An exposed β-strand edge poses a double problem for a binder. Its backbone amides and carbonyls need partners to replace water, while the side chains around it, some greasy and some charged, each need a compatible neighbour. The target here, a DUF4369 domain-containing protein from Cytophagales, presents such an edge to a minibinder of 65 residues. All structures and outcomes below are computed, with designs judged at their predicted interface, and none is measured.

Target sequence: MKKILLISFALLMATISCTDDSCFCNSGPFYADMKVKLTINDENPEVFLTVFEGNFEAQDTLIAEWINESTVYYEMEAGRYYSAVVVYQDGARQITAIDGRKMKTSEDDCGCDYAETMTLNLRLASW

Starting binder: QRIRARIPADGADQEVRIRVDGKRYRFLAPPNSEADALKIFSALRNGRDEFPPDDWVLVEVEEED

Predicted structure:
């Protein structure tokens, strides 16, 4: 009847298997989700979302599509600047919403780079 | 921030809402101002004090939390 020994051996094996392989770093490119938050309502049952890399004047359009959901996700390469534009109908007028930021990297406990997720917020209610 | 309101005289106004660098900007603009809105966004992104066209009105600037 050695149930205590089996438990102790299992715990020891778990601790042995985990420690040194965590310090291998990839050099990139790194990818994470860009979340885009939108308003979908009775006046805007779908919206035309445009996503750019960099300056809009360079016309580096990555995404141009109709969206009928309040949240969409795109996998993007970190270290680049992304911006999003949508135009809403609001009664007799329109509302153009723009948000943009750089997708950043962070370092983990080993000093390895990884991409951070980010959110672009184009919701009407967040103003 | 002080807000100066000057609204275009005729027709429905367009509103332009820009988030950049932890700030949010709200403007009133004439219809069909999307191209100018993107120019203003690009200028704000680059830290330039670009003045909007004369028929635009800056309504609000706030820091985001």

The binder's first strand pairs with target Q94, T96 and I98. Its second strand passes the target's terminal W127, and its helix lies across a face that includes target F52, Y81 and V85. Each round edits the best design so far, called the parent sequence, and is compared with it.

Round 1 makes E15D, R17L, R24V and R26M, and the variant ranks far worse. In the parent's first strand, E15 forms a salt bridge with target R93 and R17 hydrogen-bonds to the backbone of target L124. From the second strand, R24 bonds to the backbone of target S126. The variant cannot be placed reliably, perhaps because aspartate has less reach and hydrocarbon side chains cannot donate hydrogen bonds.

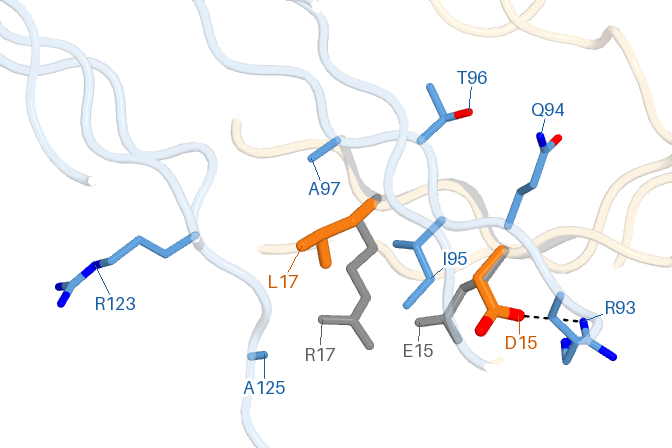
R17L and E15D beside target R93, Q94, I95 and T96, with old side chains in gray, new ones in orange and target residues in blue. The close-ups each come from a single predicted structure, whose polar contacts are dashed; the text goes by what most predictions agree on, which may be fewer bonds.

Round 2 combines D13S in a loop with L38M, I40V and S42V in the helix, and the predicted effect is positive. M38 keeps only target F52 of the leucine's packing partners, V42 gives up a hydrogen bond to target N55, and positions 13 and 40 have little or no contact. These local changes do not explain the gain, although binder R19 adds a backbone hydrogen bond with target G100, extending the strand pairing. All four edits are carried forward.

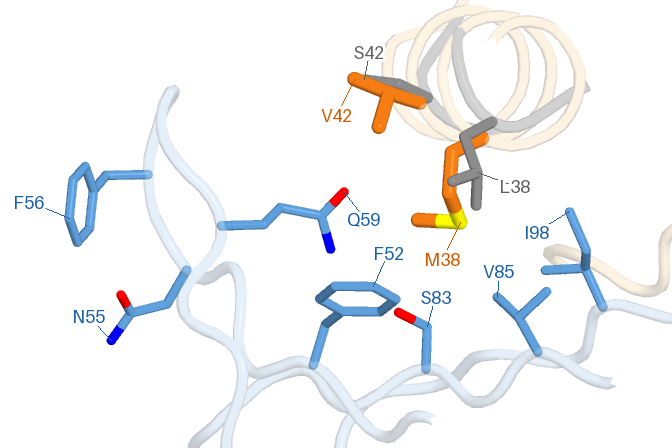
L38M and S42V with target F52, N55, F56 and Q59.

With I18F, E34L and R45L, round 3 is expected to give a weaker binder. F18 still rests on target I98, and L34 finds target F52 and V85, but L45 lacks the arginine's hydrogen bond to the backbone of target G54. Binder R19 also loses target G100, and binder F41 leaves target Y81. The new contacts apparently do not repay these losses.

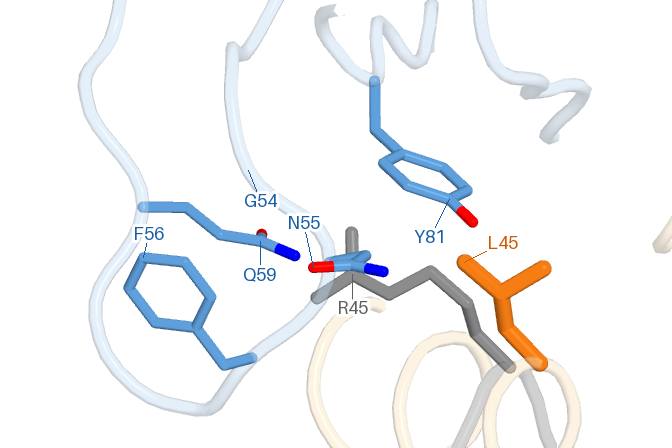
R45L near target G54, N55 and Y81.

Round 4 introduces R24N, F41V and R45K, with a strongly negative predicted effect. From the helix, F41 spans target Y81, S83, I98 and G100, whereas valine reaches only I98. N24 and K45 stay against their aromatic neighbours but lose the bonds to the target backbone at S126 and G54. Reduced packing and lost hydrogen bonds may both contribute.

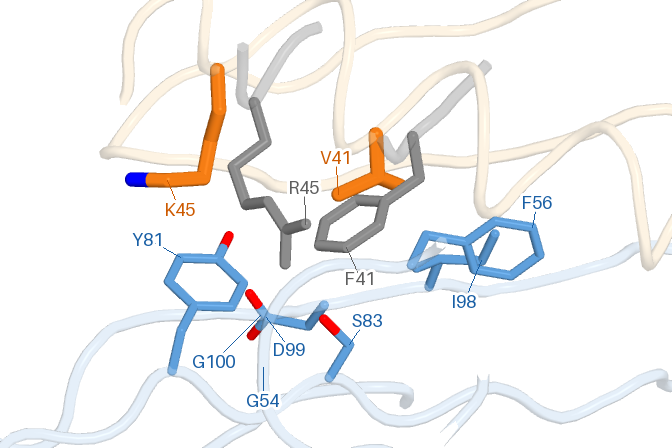
F41V and R45K among target G54, Y81, S83 and I98.

Round 5 rewrites the first strand with Q14M, E15L, R17I and R19K, and it ranks worse. Most of the strand pairing survives, since it uses main-chain atoms. The salt bridge to target R93 and the bond to target L124 disappear, however, and K19 no longer reaches target G100, S126 or W127. Pairing alone seems to supply only part of this strand's contribution.

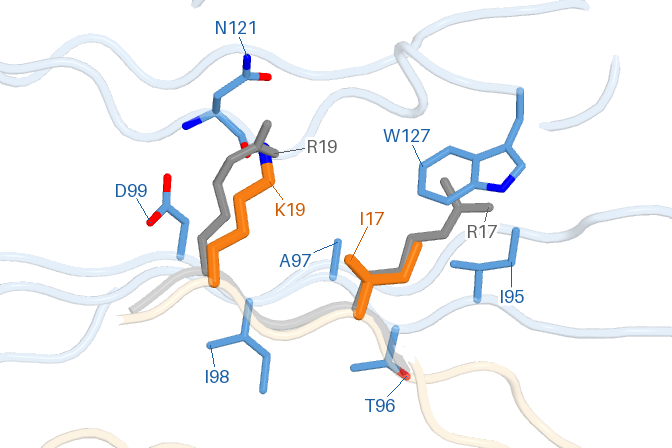
R19K and R17I alongside target I95, I98, D99, N121 and W127.

The round 6 variant, carrying E15Y, R17V, Y25E and R45Q, is expected to be a much weaker binder. No dependable bound arrangement emerges. Tyrosine and valine generally suit β-strands, but here they replace side chains that bond to target R93 and L124. Binder Y25 only grazes target W127, so any cost at that position may involve the binder's own fold.

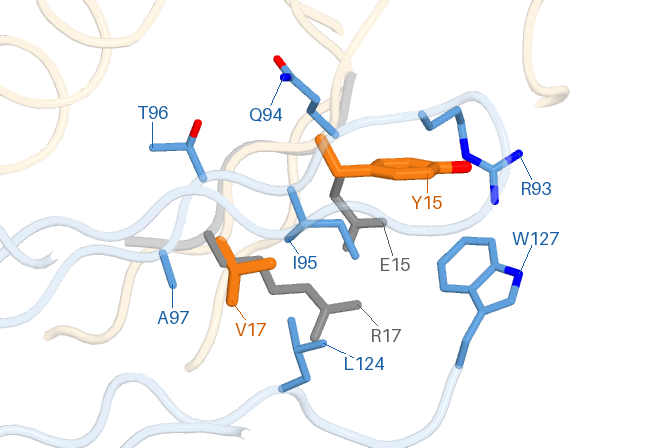
R17V and E15Y with target R93, I95, L124 and W127.

Round 7 tries I18V, R24E and F41D, and the result ranks far worse. Its position on the target is uncertain, so only the parent's contacts offer clues. Aspartate puts a charge where F41 lies against target Y81 and I98, which is probably costly to bury, and glutamate cannot replace R24 as a donor to the backbone of target S126.

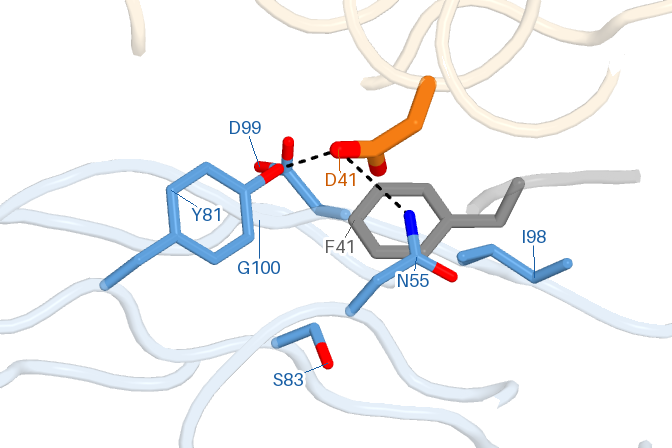
F41D facing target Y81, S83, I98 and G100.

For E15D, R17M, R19K and R45P in round 8, the predicted effect is strongly negative, and the modelled complex is unreliable. The strand edits alter side chains that bond to target R93, L124 and S126. Proline also removes the arginine beside target Y81 and, lacking an amide hydrogen, may disturb the binder's helix.

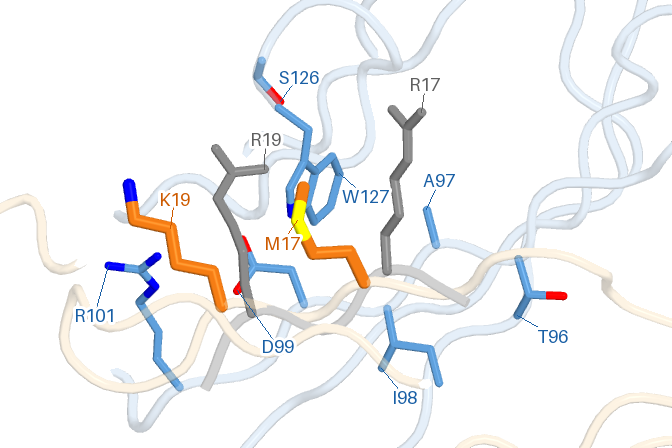
R19K and R17M, with the variant laid onto the parent's pose, near target T96, I98, S126 and W127.

Round 9 makes Q14H, E15W, R17K and I18M, and a much weaker binder is expected. The strand stays paired and M18 still meets target I98, but W15 cannot form the salt bridge with target R93. K17 retains both the positive charge and the packing against target I95 and W127, yet misses the backbone of target L124. This suggests that arginine's reach and geometry matter beyond its charge.

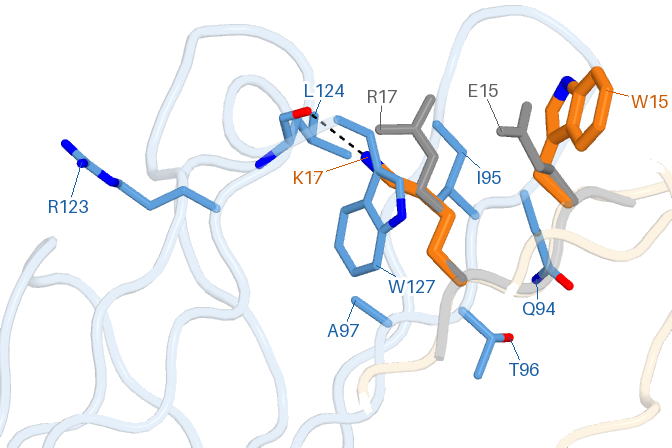
R17K and E15W against target I95, T96, L124 and W127.

E15L, R24W and F41D make up round 10, which ranks far worse. The edits remove the partner of target R93, the arginine that bonds to target S126 and the ring that covers target I98. With no trustworthy placement of the variant, the loss cannot be divided among them.

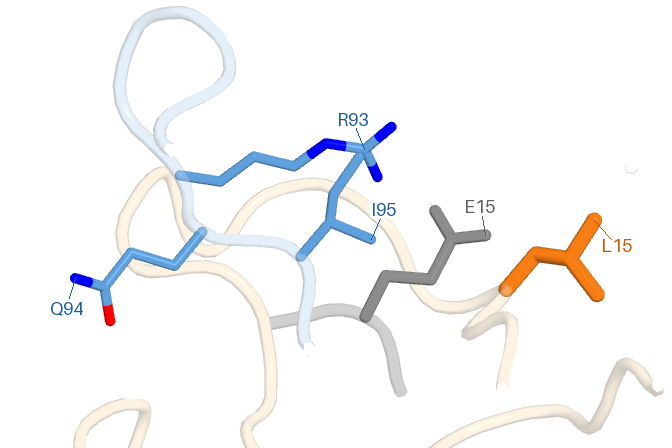
E15L, with the variant superimposed on the parent's pose, beside target R93, Q94 and I95.

Round 11 brings Q14I, D21N and R24K, and this design is expected to be a stronger binder. I14 remains against target Q94 while giving up a hydrogen bond to target T96, and N21 makes no lasting contact. K24 preserves the arginine's bond to target S126 and its packing with W127. Elsewhere, binder R26 settles against target W127 and binder E64 forms a salt bridge with target R101, while binder E34 eases away from target V87. The benefit may therefore be indirect. All three edits join the parent sequence.

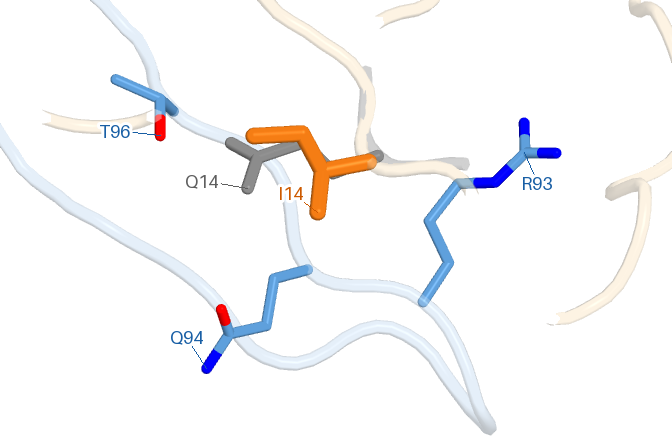
Q14I next to target R93, Q94 and T96.

In round 12, I7F, A9P, M38L and V42R have a negative predicted effect. L38 meets target F52 as methionine does, and R42 exchanges packing against target F56 for a hydrogen bond to target Q59. P9 loses the loop's contact with target R93, and binder E64 parts from target R101. The new hydrogen bond appears to be too little compensation.

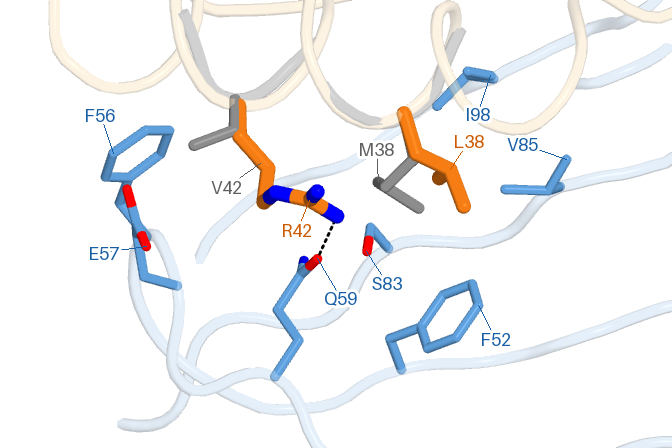
M38L and V42R near target F52, F56 and Q59.

Round 13, with Q1N, K39R and E63P, ranks far worse. None of these positions holds a steady contact with the target before or after, and the loss of packing between binder R26 and target W127 hardly explains so large a drop. Proline in the third strand could be disrupting the binder's own sheet.

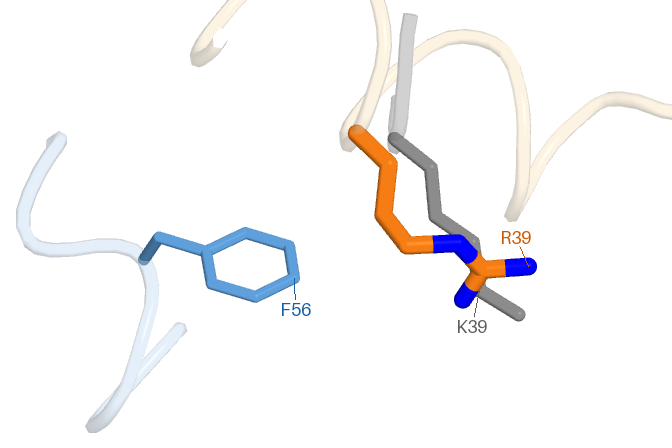
K39R shown with target F56.

The edits in round 14 are P8K, A9G and R17G, and the expected result is a much weaker binder. The prediction yields no secure complex. Glycine at 17 removes the whole side chain that lies on target I95 and W127 and bonds to L124, while glycine at 9 removes a methyl group beside target R93. Both may also loosen the backbone.

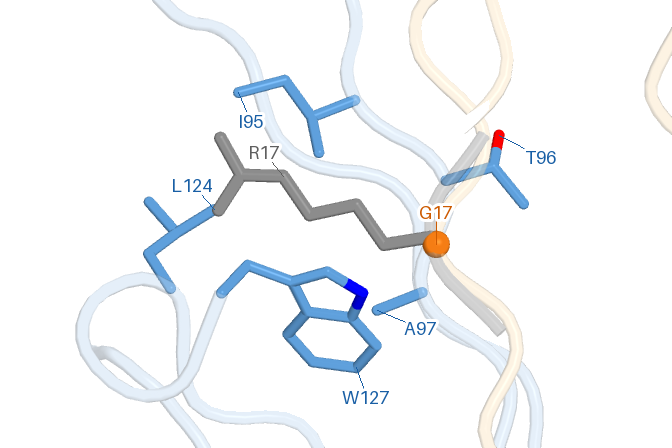
R17G opposite target I95, T96, L124 and W127.

Round 15 applies R17V, E34G and E64M, and the predicted effect is strongly negative. V17 keeps the main-chain bonds to target T96 and I98 but loses the contacts with target I95, L124 and W127, showing how a residue can stay in register while doing much less. M64 also forfeits the salt bridge to target R101, and G34 may destabilize the helix.

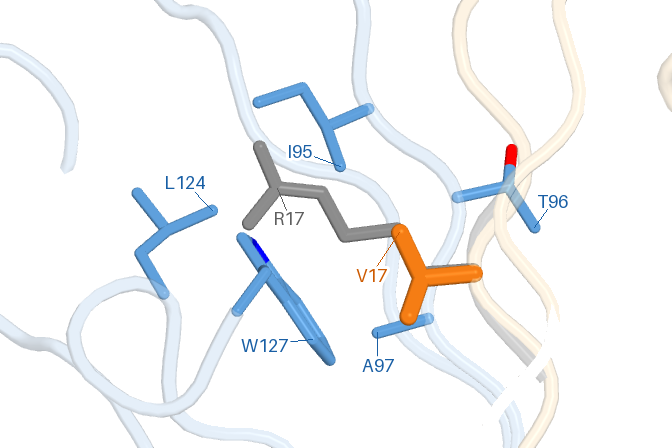
R17V with target I95, T96, L124 and W127.

Carrying P8W, V16N, K24Y and R45V, the round 16 design ranks far worse and has no well-defined docking position. In the parent, K24 bonds to target S126 and R45 leans on target Y81. A rigid ring and a short branched side chain may be poor substitutes for these long, flexible ones, and asparagine favors a strand less than valine does.

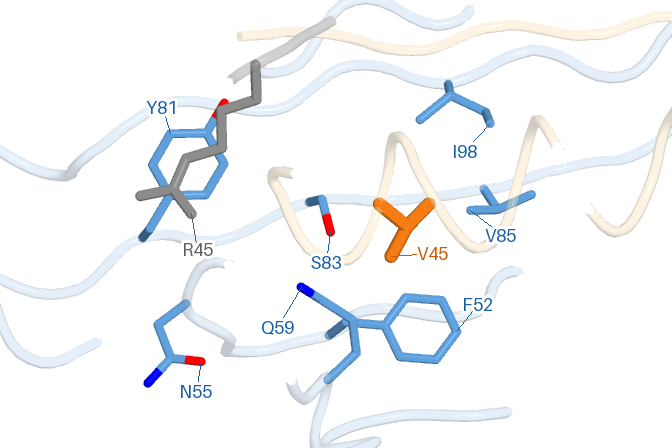
R45V, with the variant overlaid on the parent's pose, near target N55, Q59 and Y81.

Round 17 makes R17M, K24Q, V42M and N46Q, and it ranks worse. M17 preserves the packing against target I95 and W127 and touches L124, but cannot donate a hydrogen bond to it. Q24 loses steady contact altogether. Since M42 and Q46 both stay on target F56, the strand edits are the likelier cause.

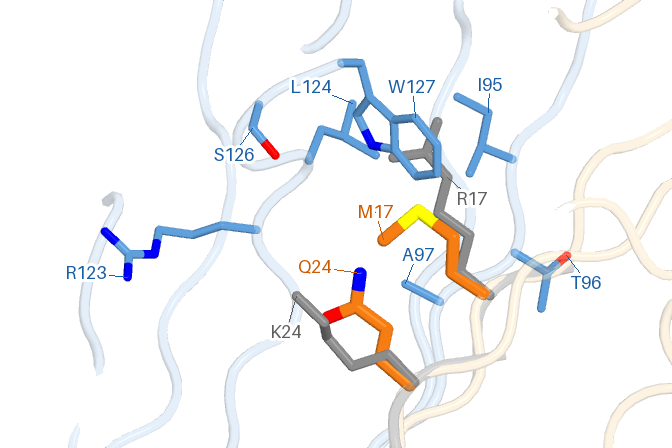
R17M and K24Q around target I95, L124, S126 and W127.

Round 18 introduces R4K, S13A, E15R and L28V, and the variant is expected to be a much weaker binder. R15 maintains the strand pairing but puts a positive charge close to target R93, where the parent has a salt bridge. Binder R19 also loses target W127, and binder E64 loses target R101. The other edited positions have little or no contact, making charge repulsion the most plausible explanation.

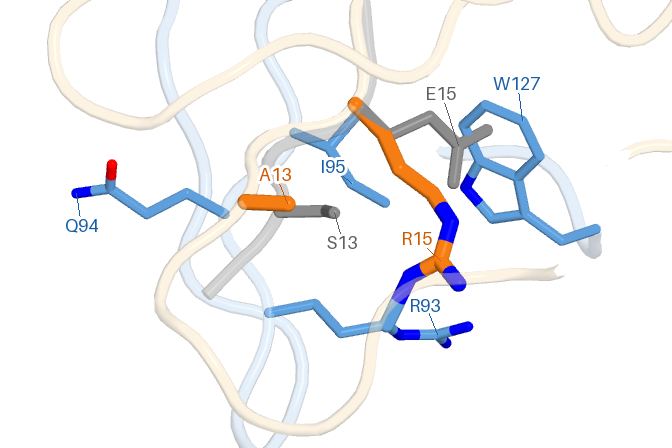
E15R and S13A beside target R93, Q94, I95 and W127.

The best design overall comes from round 11. It carries D13S, Q14I, D21N, R24K, L38M, I40V and S42V, ranks better than the start and has a confidently predicted interface.

Final binder: QRIRARIPADGASIEVRIRVNGKKYRFLAPPNSEADAMKVFVALRNGRDEFPPDDWVLVEVEEED

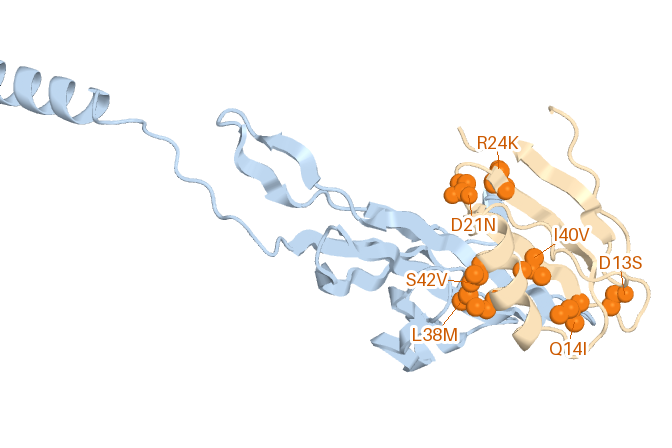
The whole final complex, with the target in pale blue, the binder in pale orange and side chains that differ from the start as orange spheres.

Because every round changes several residues, the preferences of this target are inferred from recurring patterns. The predictions favor a binder strand paired along target Q94 to G100, with side chains that combine packing and polar bonds. That means glutamate at 15 for target R93, and arginines at 17 and 19 that lie against target W127 while bonding to the target backbone at N121, L124 and S126. Position 24 suits a long, positively charged donor, either lysine or arginine, directed at target S126.

On the binder's helix, the predictions favor phenylalanine at 41 against target Y81 and I98, and arginine at 45 beside target Y81. Methionine at 38 and valine at 42 cover target F52 and F56, while binder E64 adds a peripheral salt bridge to target R101. Designs rank lower when they shrink or charge position 41, place a positive charge next to target R93, trade the hydrogen-bonding side chains at 15, 17 or 24 for hydrophobic ones, or put proline or glycine into the binder's strands and helix.